User: What is the target?

Model: It is a ferritin/DPS domain-containing protein from Nitrospirota, or possibly one domain of it.

User: Here is its sequence: MKNKEIIDLLNQDLTGEIEAILIYMRNSFVTSQCKPSRTMEEIAKDEMRHAEKLSEMIVDLGGVPSMLHKELDFGQRGVKGYLKKLVSLEKGAIAMYKDHIEKIPDKKIRKLLTHILHEEEEHLEEFTELLKQM

And here is the starting design, a 77-residue minibinder: SLKEELKKKFKEVVENNPDLNEILSKFLKVFFRYFKELKEKYKKAKNEEEKKEIEEEIDMMIEIVEEQLKEVQEKHQ

Folding the sequences together gives this model.
């Protein structure tokens, strides 16, 4: 696999992280319940760290970090709708990171993506638990 | 205005940082800081009209971040 192909996969990951940061922070703001709001905010900080590490890796490979994003979809109005959206985003991120880890042979990159994947699995667990408490 | 303050801050980030990954990181930190300030204002809002105005400010701030990220992307491609 060539560096260009690796950079394209990492930029897909980065695009998803930027989307998550914006959605999680906005939904945290408009969520009145303290525990879900705080959880969304703290997890958004994790996603900011992921974006930093991914963009650094892309630059190290000689690529250009993508700052593109899709039209944001915050989910249905209300904390339950927001949490369902966030669960969906975490599931999508997990699937994407698993696919990229399988495809990318570079050991340093696989280590970074594996670390991120484990954090996304923790985020999914946290959002799923909050939904059960609704 | 908040819009003009935010755009000025983003311009400073672009001017002071040569690397795109550093620009991205600092944009997100600036956004997070202003988000926290709005959240504190929202907690202190006295009525529903003030709350609605602050909610509109967060939506505007997200649009500004999106626009600024796109602009940086276009200049570096």
């Amino acid at each position: 696999m060539k560096n260009k192909e690796i950079i394209d996969l990492l930029n897909q990951d980065l695009t998803g992280e930027i989307e998550a940061i914006l959605i999680y922070m906005r939904n945290s703001f408009v969520t009145s319940q303290c525990k879900p709001s705080r959880t969304m905010e703290e997890i958004a900080k994790d996603e900011m760290r992921h974006a930093e590490k991914l963009s650094e890796m892309i630059v190290d490979l000689g690529g250009v970090p993508s700052m593109l994003h899709k039209e944001l979809d915050f989910g249905q109005r209300g904390v339950k709708g927001y949490l369902k959206k966030l669960v969906s985003l975490e599931k999508g991120a997990i699937a994407m990171y698993k696919d990229h880890i399988e495809k990318i042979p570079d050991k340093k990159i696989r280590k970074l993506l594996t670390h991120i994947l484990h954090e996304e699995e923790e985020h999914l667990e946290e959002f799923t638990e909050l939904l059960k408490q609704m | 205005s908040l819009k003009e303050e935010l755009k000025k801050k983003f311009k400073e980030v672009v001017e002071n940082n040569p690397d795109l990954n550093e620009i991205l990181s600092k944009f997100l930190k600036v956004f997070f800081r202003y988000f926290k300030e709005l959240k504190e204002k929202y907690k202190k809002a006295k009525n529903e009209e003030e709350k609605k105005e602050i909610e509109e400010e967060i939506d505007m701030m997200i649009e500004i971040v999106e626009e600024q990220l796109k602009e940086v992307q276009e200049k570096h491609q």

Where does it sit?

Model: Its second and third helices lie on a largely helical site. There the target offers nonpolar side chains such as Ile21, Met25, Phe29 and Met48, charged ones such as Arg26, Glu41 and Glu52, and a loop containing Pro65 and Met67. All structures and outcomes here come from a structure prediction model, so real binding may differ.

Swaps are always in the binder, and the residues they contact belong to the target. Each mutant is compared with the reference, the best design so far.

User: What does N21A/I58F do?

Model: Asn21 touches Ser55, Glu56 and Val59, and Ile58 touches Phe29. The mutant comes out ahead in the prediction and becomes the reference. Ala21 gives up Val59, while Phe58 adds Arg26. The ring may fill that space better, though either swap could be responsible.

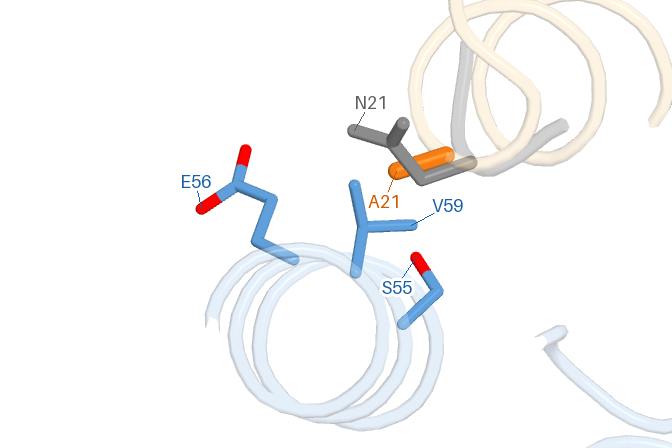
N21A beside target Ser55, Glu56 and Val59, with the old side chain gray, the new one orange and the target's residues blue. Each close-up shows one of several predicted models, with close polar atoms joined by dashes; a bond that most other predictions lack is treated as absent in the text.

User: And E55D/Q73H?

Model: Glu55 touches Val30 and forms a salt bridge with Arg77; Gln73 meets Val64 and hydrogen-bonds to the Met67 backbone. This is expected to be a stronger binder, so both swaps carry forward. His73 retains only Val64, and the shorter Asp55 pairs with Arg26 instead, possibly a better-placed charge partner.

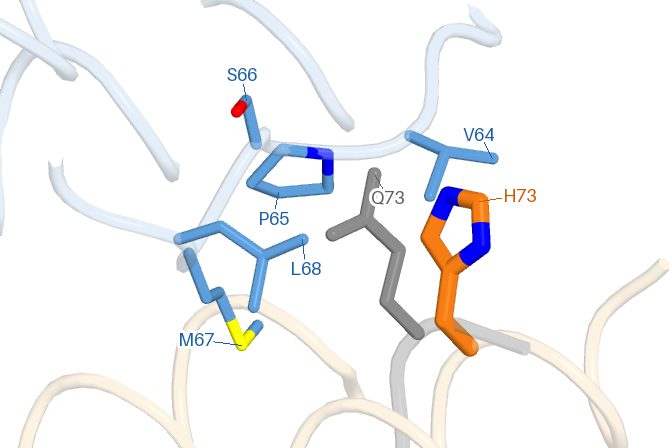
Q73H by the target loop from Val64 to Leu68.

User: How about L24I/K39M?

Model: Leu24 rests against Leu14 and Met67. Lys39 touches Phe29, hydrogen-bonds to Ser28 and Ser37, and pairs with Glu41. The prediction puts this mutant far behind. Ile24 trades Leu14 for Pro65, and Met39 hardly reaches its neighbors. Methionine cannot replace lysine's charged tip, a likely cost.

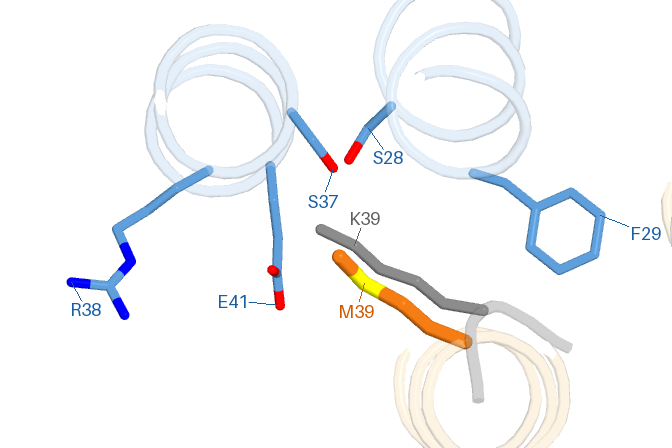
K39M with target Ser28, Phe29, Ser37 and Glu41.

User: What about L24S/L69M?

Model: Leu24 contacts Leu14 and Met67, and Leu69 also meets Met67. A weaker binder is expected. Met69 keeps its partner, but little Ser24 only grazes the target, suggesting lost nonpolar packing.

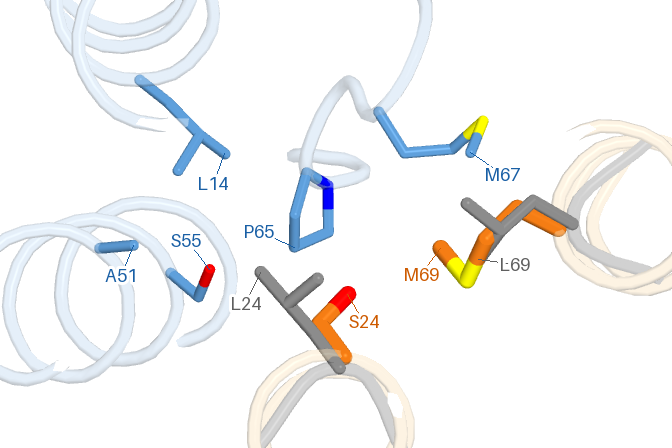
L24S/L69M near target Leu14, Pro65 and Met67.

User: And D55N/F58L?

Model: Asp55 pairs with Arg26, while Phe58 in this reference spans Leu22, Met25, Arg26 and Phe29. The mutant falls behind in the prediction. Neutral Asn55 loses the salt bridge, and Leu58 holds only Phe29. Either loss could matter.

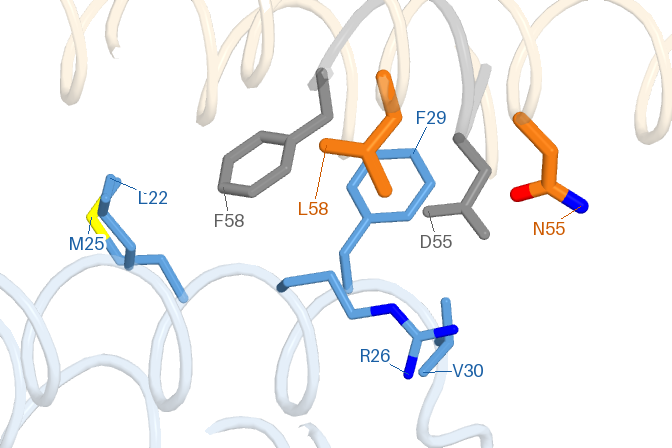
D55N/F58L with target Leu22, Met25, Arg26 and Phe29.

User: What happens with L20S/L28M?

Model: Leu20 lies against Val64 and Pro65, and Leu28 against Ile21 and Met48. Predicted binding is weaker. Met28 keeps the same partners, while Ser20 drops Val64. Serine's polarity or methionine's flexibility may suit these nonpolar patches poorly.

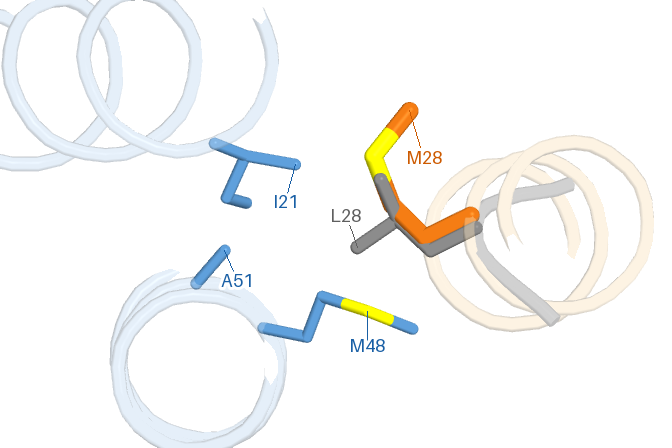
L28M beside target Ile21, Met48 and Ala51.

User: And L20W/F31W?

Model: Leu20 touches Val64 and Pro65; Phe31 touches Leu22 and Met25. This one comes out far behind in the prediction. Trp20 adds Met67, but Trp31 loses Met25 and scarcely meets Leu22. The bulky rings may not fit.

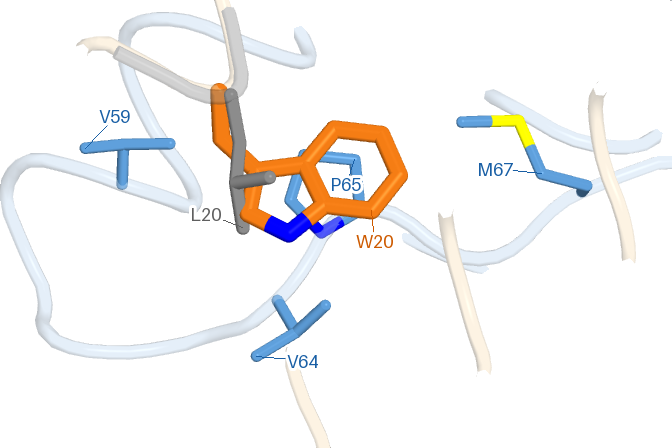
L20W among target Val59, Val64, Pro65 and Met67.

User: What does L24T/F32V do?

Model: Leu24 meets Leu14 and Met67, and Phe32 stretches across Met25, Glu41, Lys45 and Met48. It is expected to be a much weaker binder. Thr24 makes little contact, Val32 keeps only the methionines, and binder Lys36 loses its salt bridge to Glu41. Both replacements are probably too short.

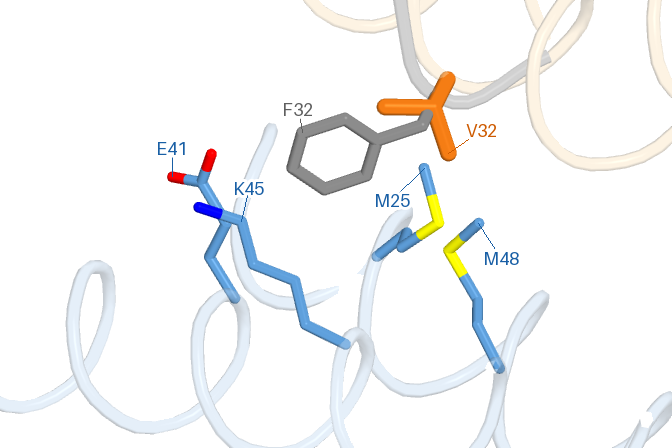
F32V with target Met25, Glu41, Lys45 and Met48.

User: How about L28E/D55G?

Model: Leu28 contacts Ile21 and Met48, and Asp55 pairs with Arg26. In the prediction, the mutant lands far behind. Glu28 loses Ile21 and sits near the target's Glu52, where like charges probably repel. Gly55 also forfeits the salt bridge and may loosen its helix.

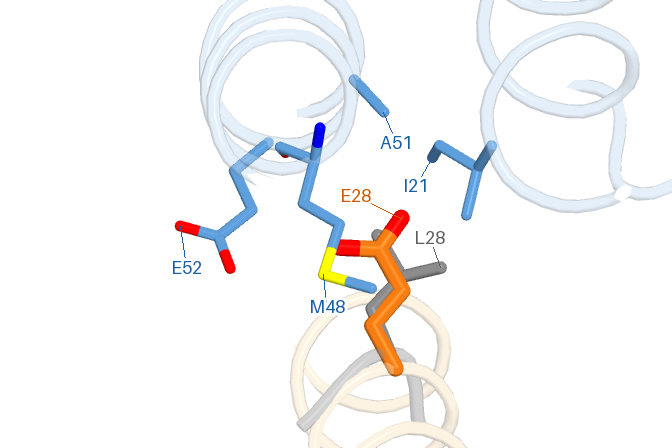
L28E near target Ile21, Met48 and Glu52.

User: And D19W/F35Y?

Model: Asp19, in a binder loop, only brushes Val59. Phe35 touches Met25, Ser28, Phe29 and Glu41. Weaker binding is expected. Trp19 finds no lasting partner, while Tyr35 adds hydrogen bonds to Ser28 and Glu41. Those bonds may not repay the cost of taking a hydroxyl out of water, but the contacts give no clear explanation.

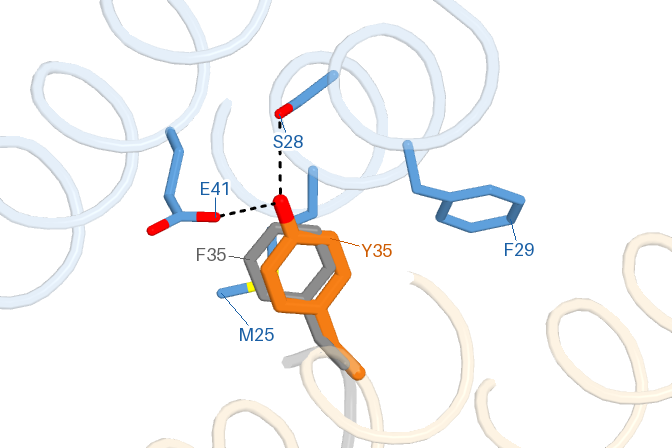
F35Y with target Met25, Ser28, Phe29 and Glu41.

User: What about K36H/I62V?

Model: Lys36 forms a salt bridge with Glu41, and Ile62 touches Leu22. The prediction places this mutant behind. Val62 still reaches Leu22, while His36 offers Glu41 a hydrogen bond, probably a poorer substitute for a charge pair.

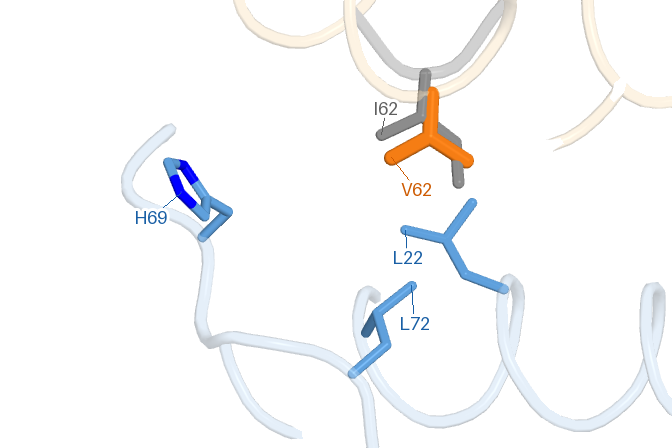
I62V near target Leu22, His69 and Leu72.

User: And K39L/H73Y?

Model: Lys39 engages Ser28, Phe29, Ser37 and Glu41, and His73 touches Val64. A much weaker binder is predicted. Tyr73 moves to Ser66 and Leu68, and Leu39 loses all the polar links. As with methionine, a nonpolar side chain seems ill suited to position 39.

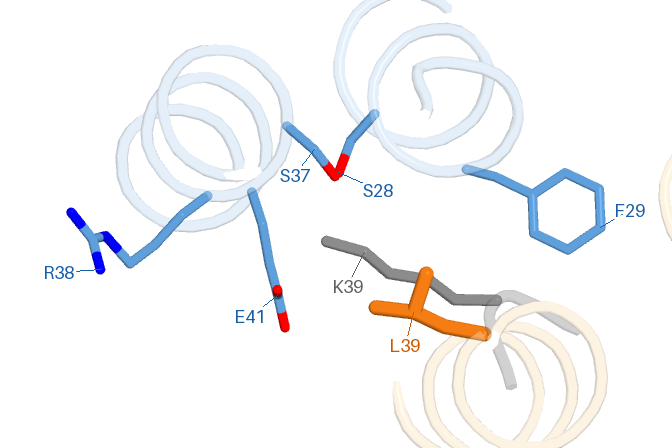
K39L with target Ser28, Phe29, Ser37 and Glu41.

User: What does F32E/I62N do?

Model: Phe32 covers Met25, Glu41, Lys45 and Met48, and Ile62 meets Leu22. The mutant comes out behind in the prediction. Glu32 gains a salt bridge with Lys45 but loses Met25 and Glu41, and Asn62 has no stable contact. The new charge pair apparently cannot offset the lost packing.

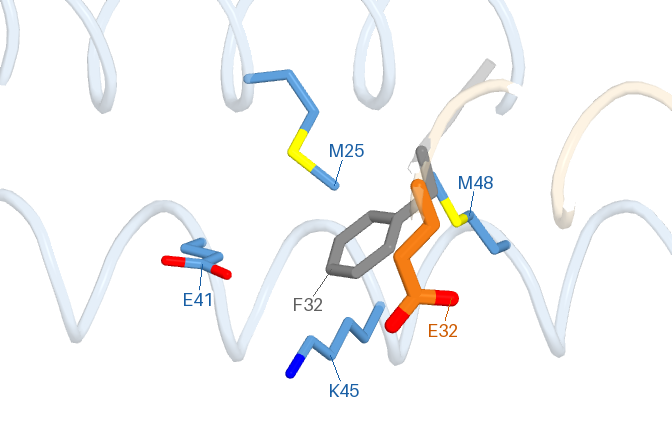
F32E among target Met25, Glu41, Lys45 and Met48.

User: And F32I/F58W?

Model: Both phenylalanines touch Met25; Phe32 also reaches Glu41, Lys45 and Met48, and Phe58 reaches Leu22, Arg26 and Phe29. Expected binding is much weaker. Ile32 loses Glu41, and Trp58 loses Leu22. Binder Lys36 parts from Glu41, as in the other position 32 mutants, so Phe32 may help support that pairing.

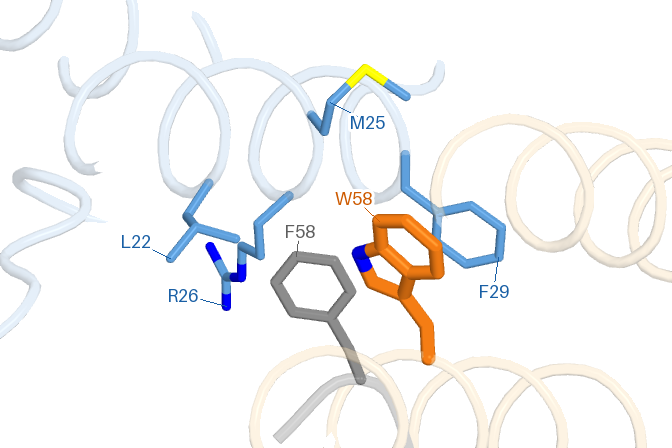
F58W with target Leu22, Met25, Arg26 and Phe29.

User: How about K39R/L69E?

Model: Lys39 links to Ser28, Ser37 and Glu41 and touches Phe29; Leu69 lies against Met67. This mutant trails in the prediction. Arg39 keeps Phe29 and the salt bridge but loses the serines. Glu69 gains hydrogen bonds to Ser66 and the backbone of Met67 and Leu68. Charge alone may not suffice at 39, or burying Glu69 may be costly.

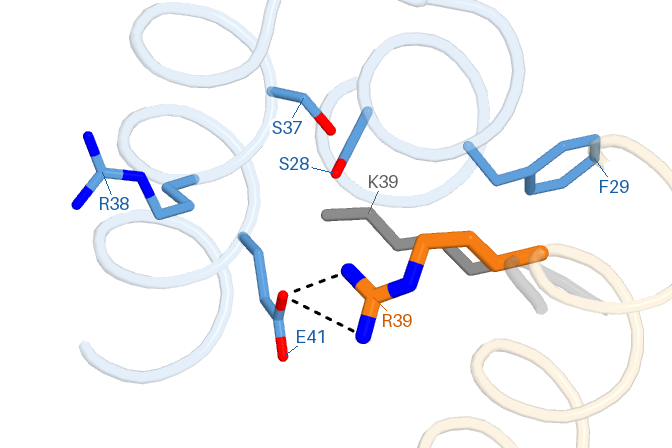
K39R with target Ser28, Phe29, Ser37 and Glu41.

User: And L28F/Y42K?

Model: Leu28 touches Ile21 and Met48, and Tyr42 touches Phe29 and Val30. The mutant is expected to be a stronger binder and becomes the reference. Phe28 additionally reaches Ile18, while Lys42 leaves Val30 but stays against Phe29 and hydrogen-bonds to its backbone. Fuller nonpolar packing, the new bond or both could explain the gain.

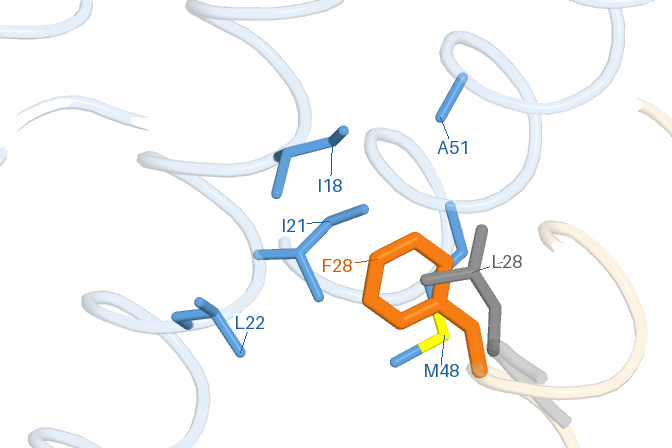
L28F among target Ile18, Ile21 and Met48.

User: What about L20P/S25A?

Model: Leu20 now contacts Pro65 and Met67, and Ser25 contacts Glu52. The prediction is about level, so the reference stays. Pro20 keeps Pro65 and Ala25 keeps Glu52, suggesting that the serine hydroxyl contributes little. Proline is probably tolerated because it sits at the start of a helix.

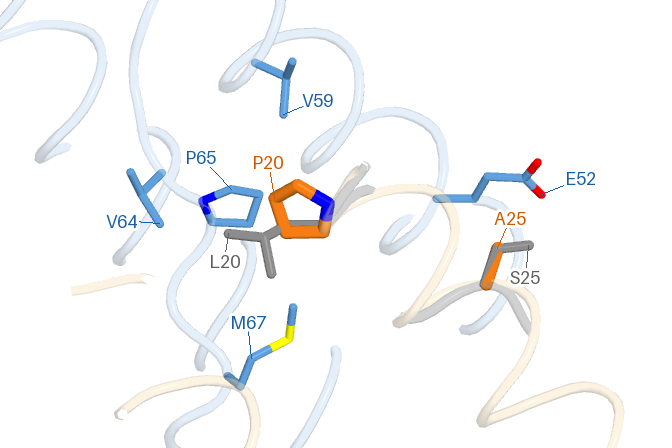
L20P/S25A near target Glu52, Pro65 and Met67.

User: And D19N/E48G?

Model: Asp19 skims Val59, and the binder's Glu48 has no consistent target contact. Expected binding is essentially unchanged, and neither swap is kept. Asn19 and Gly48 are similarly uninvolved, probably because they lie outside the main interface.

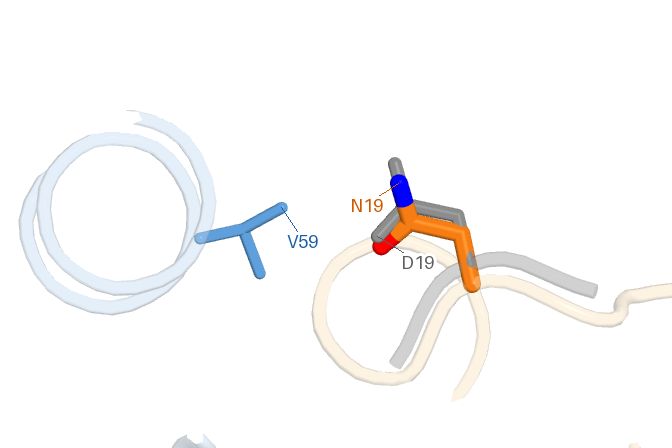
D19N beside target Val59.

User: Which design is best overall?

Model: The one carrying N21A/L28F/Y42K/E55D/I58F/Q73H comes out far ahead of the start, with a confidently predicted interface. Its sequence is: SLKEELKKKFKEVVENNPDLAEILSKFFKVFFRYFKELKEKKKKAKNEEEKKEIDEEFDMMIEIVEEQLKEVHEKHQ

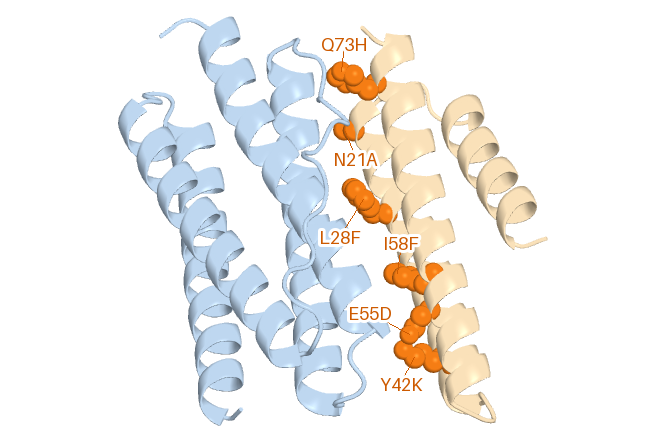
The final complex, with the target pale blue, the binder pale orange and side chains that differ from the start as orange spheres.

User: What does this target want from a binder?

Model: Since the swaps come in pairs, individual preferences are inferences. The predictions favor phenylalanines at binder positions 28, 31, 32, 35 and 58, covering the target's surface from Ile18 to Phe29 and across to Met48. They also favor leucines at 24, against Leu14, Ile18 and Met67, and at 69, against Met67.

Around that core, they favor lysines at 36 and 39 facing Glu41, with Lys39 also bonding to Ser37, and accept Lys42 at the Phe29 backbone. An acid near Arg26 looks useful, though in the final model binder Asp59 makes that salt bridge while Asp55 touches Phe29.

The predictions argue against short or polar side chains at 24, replacing Phe32, nonpolar residues at 39, an acid at 28 near Glu52, and tryptophan in place of the core phenylalanines.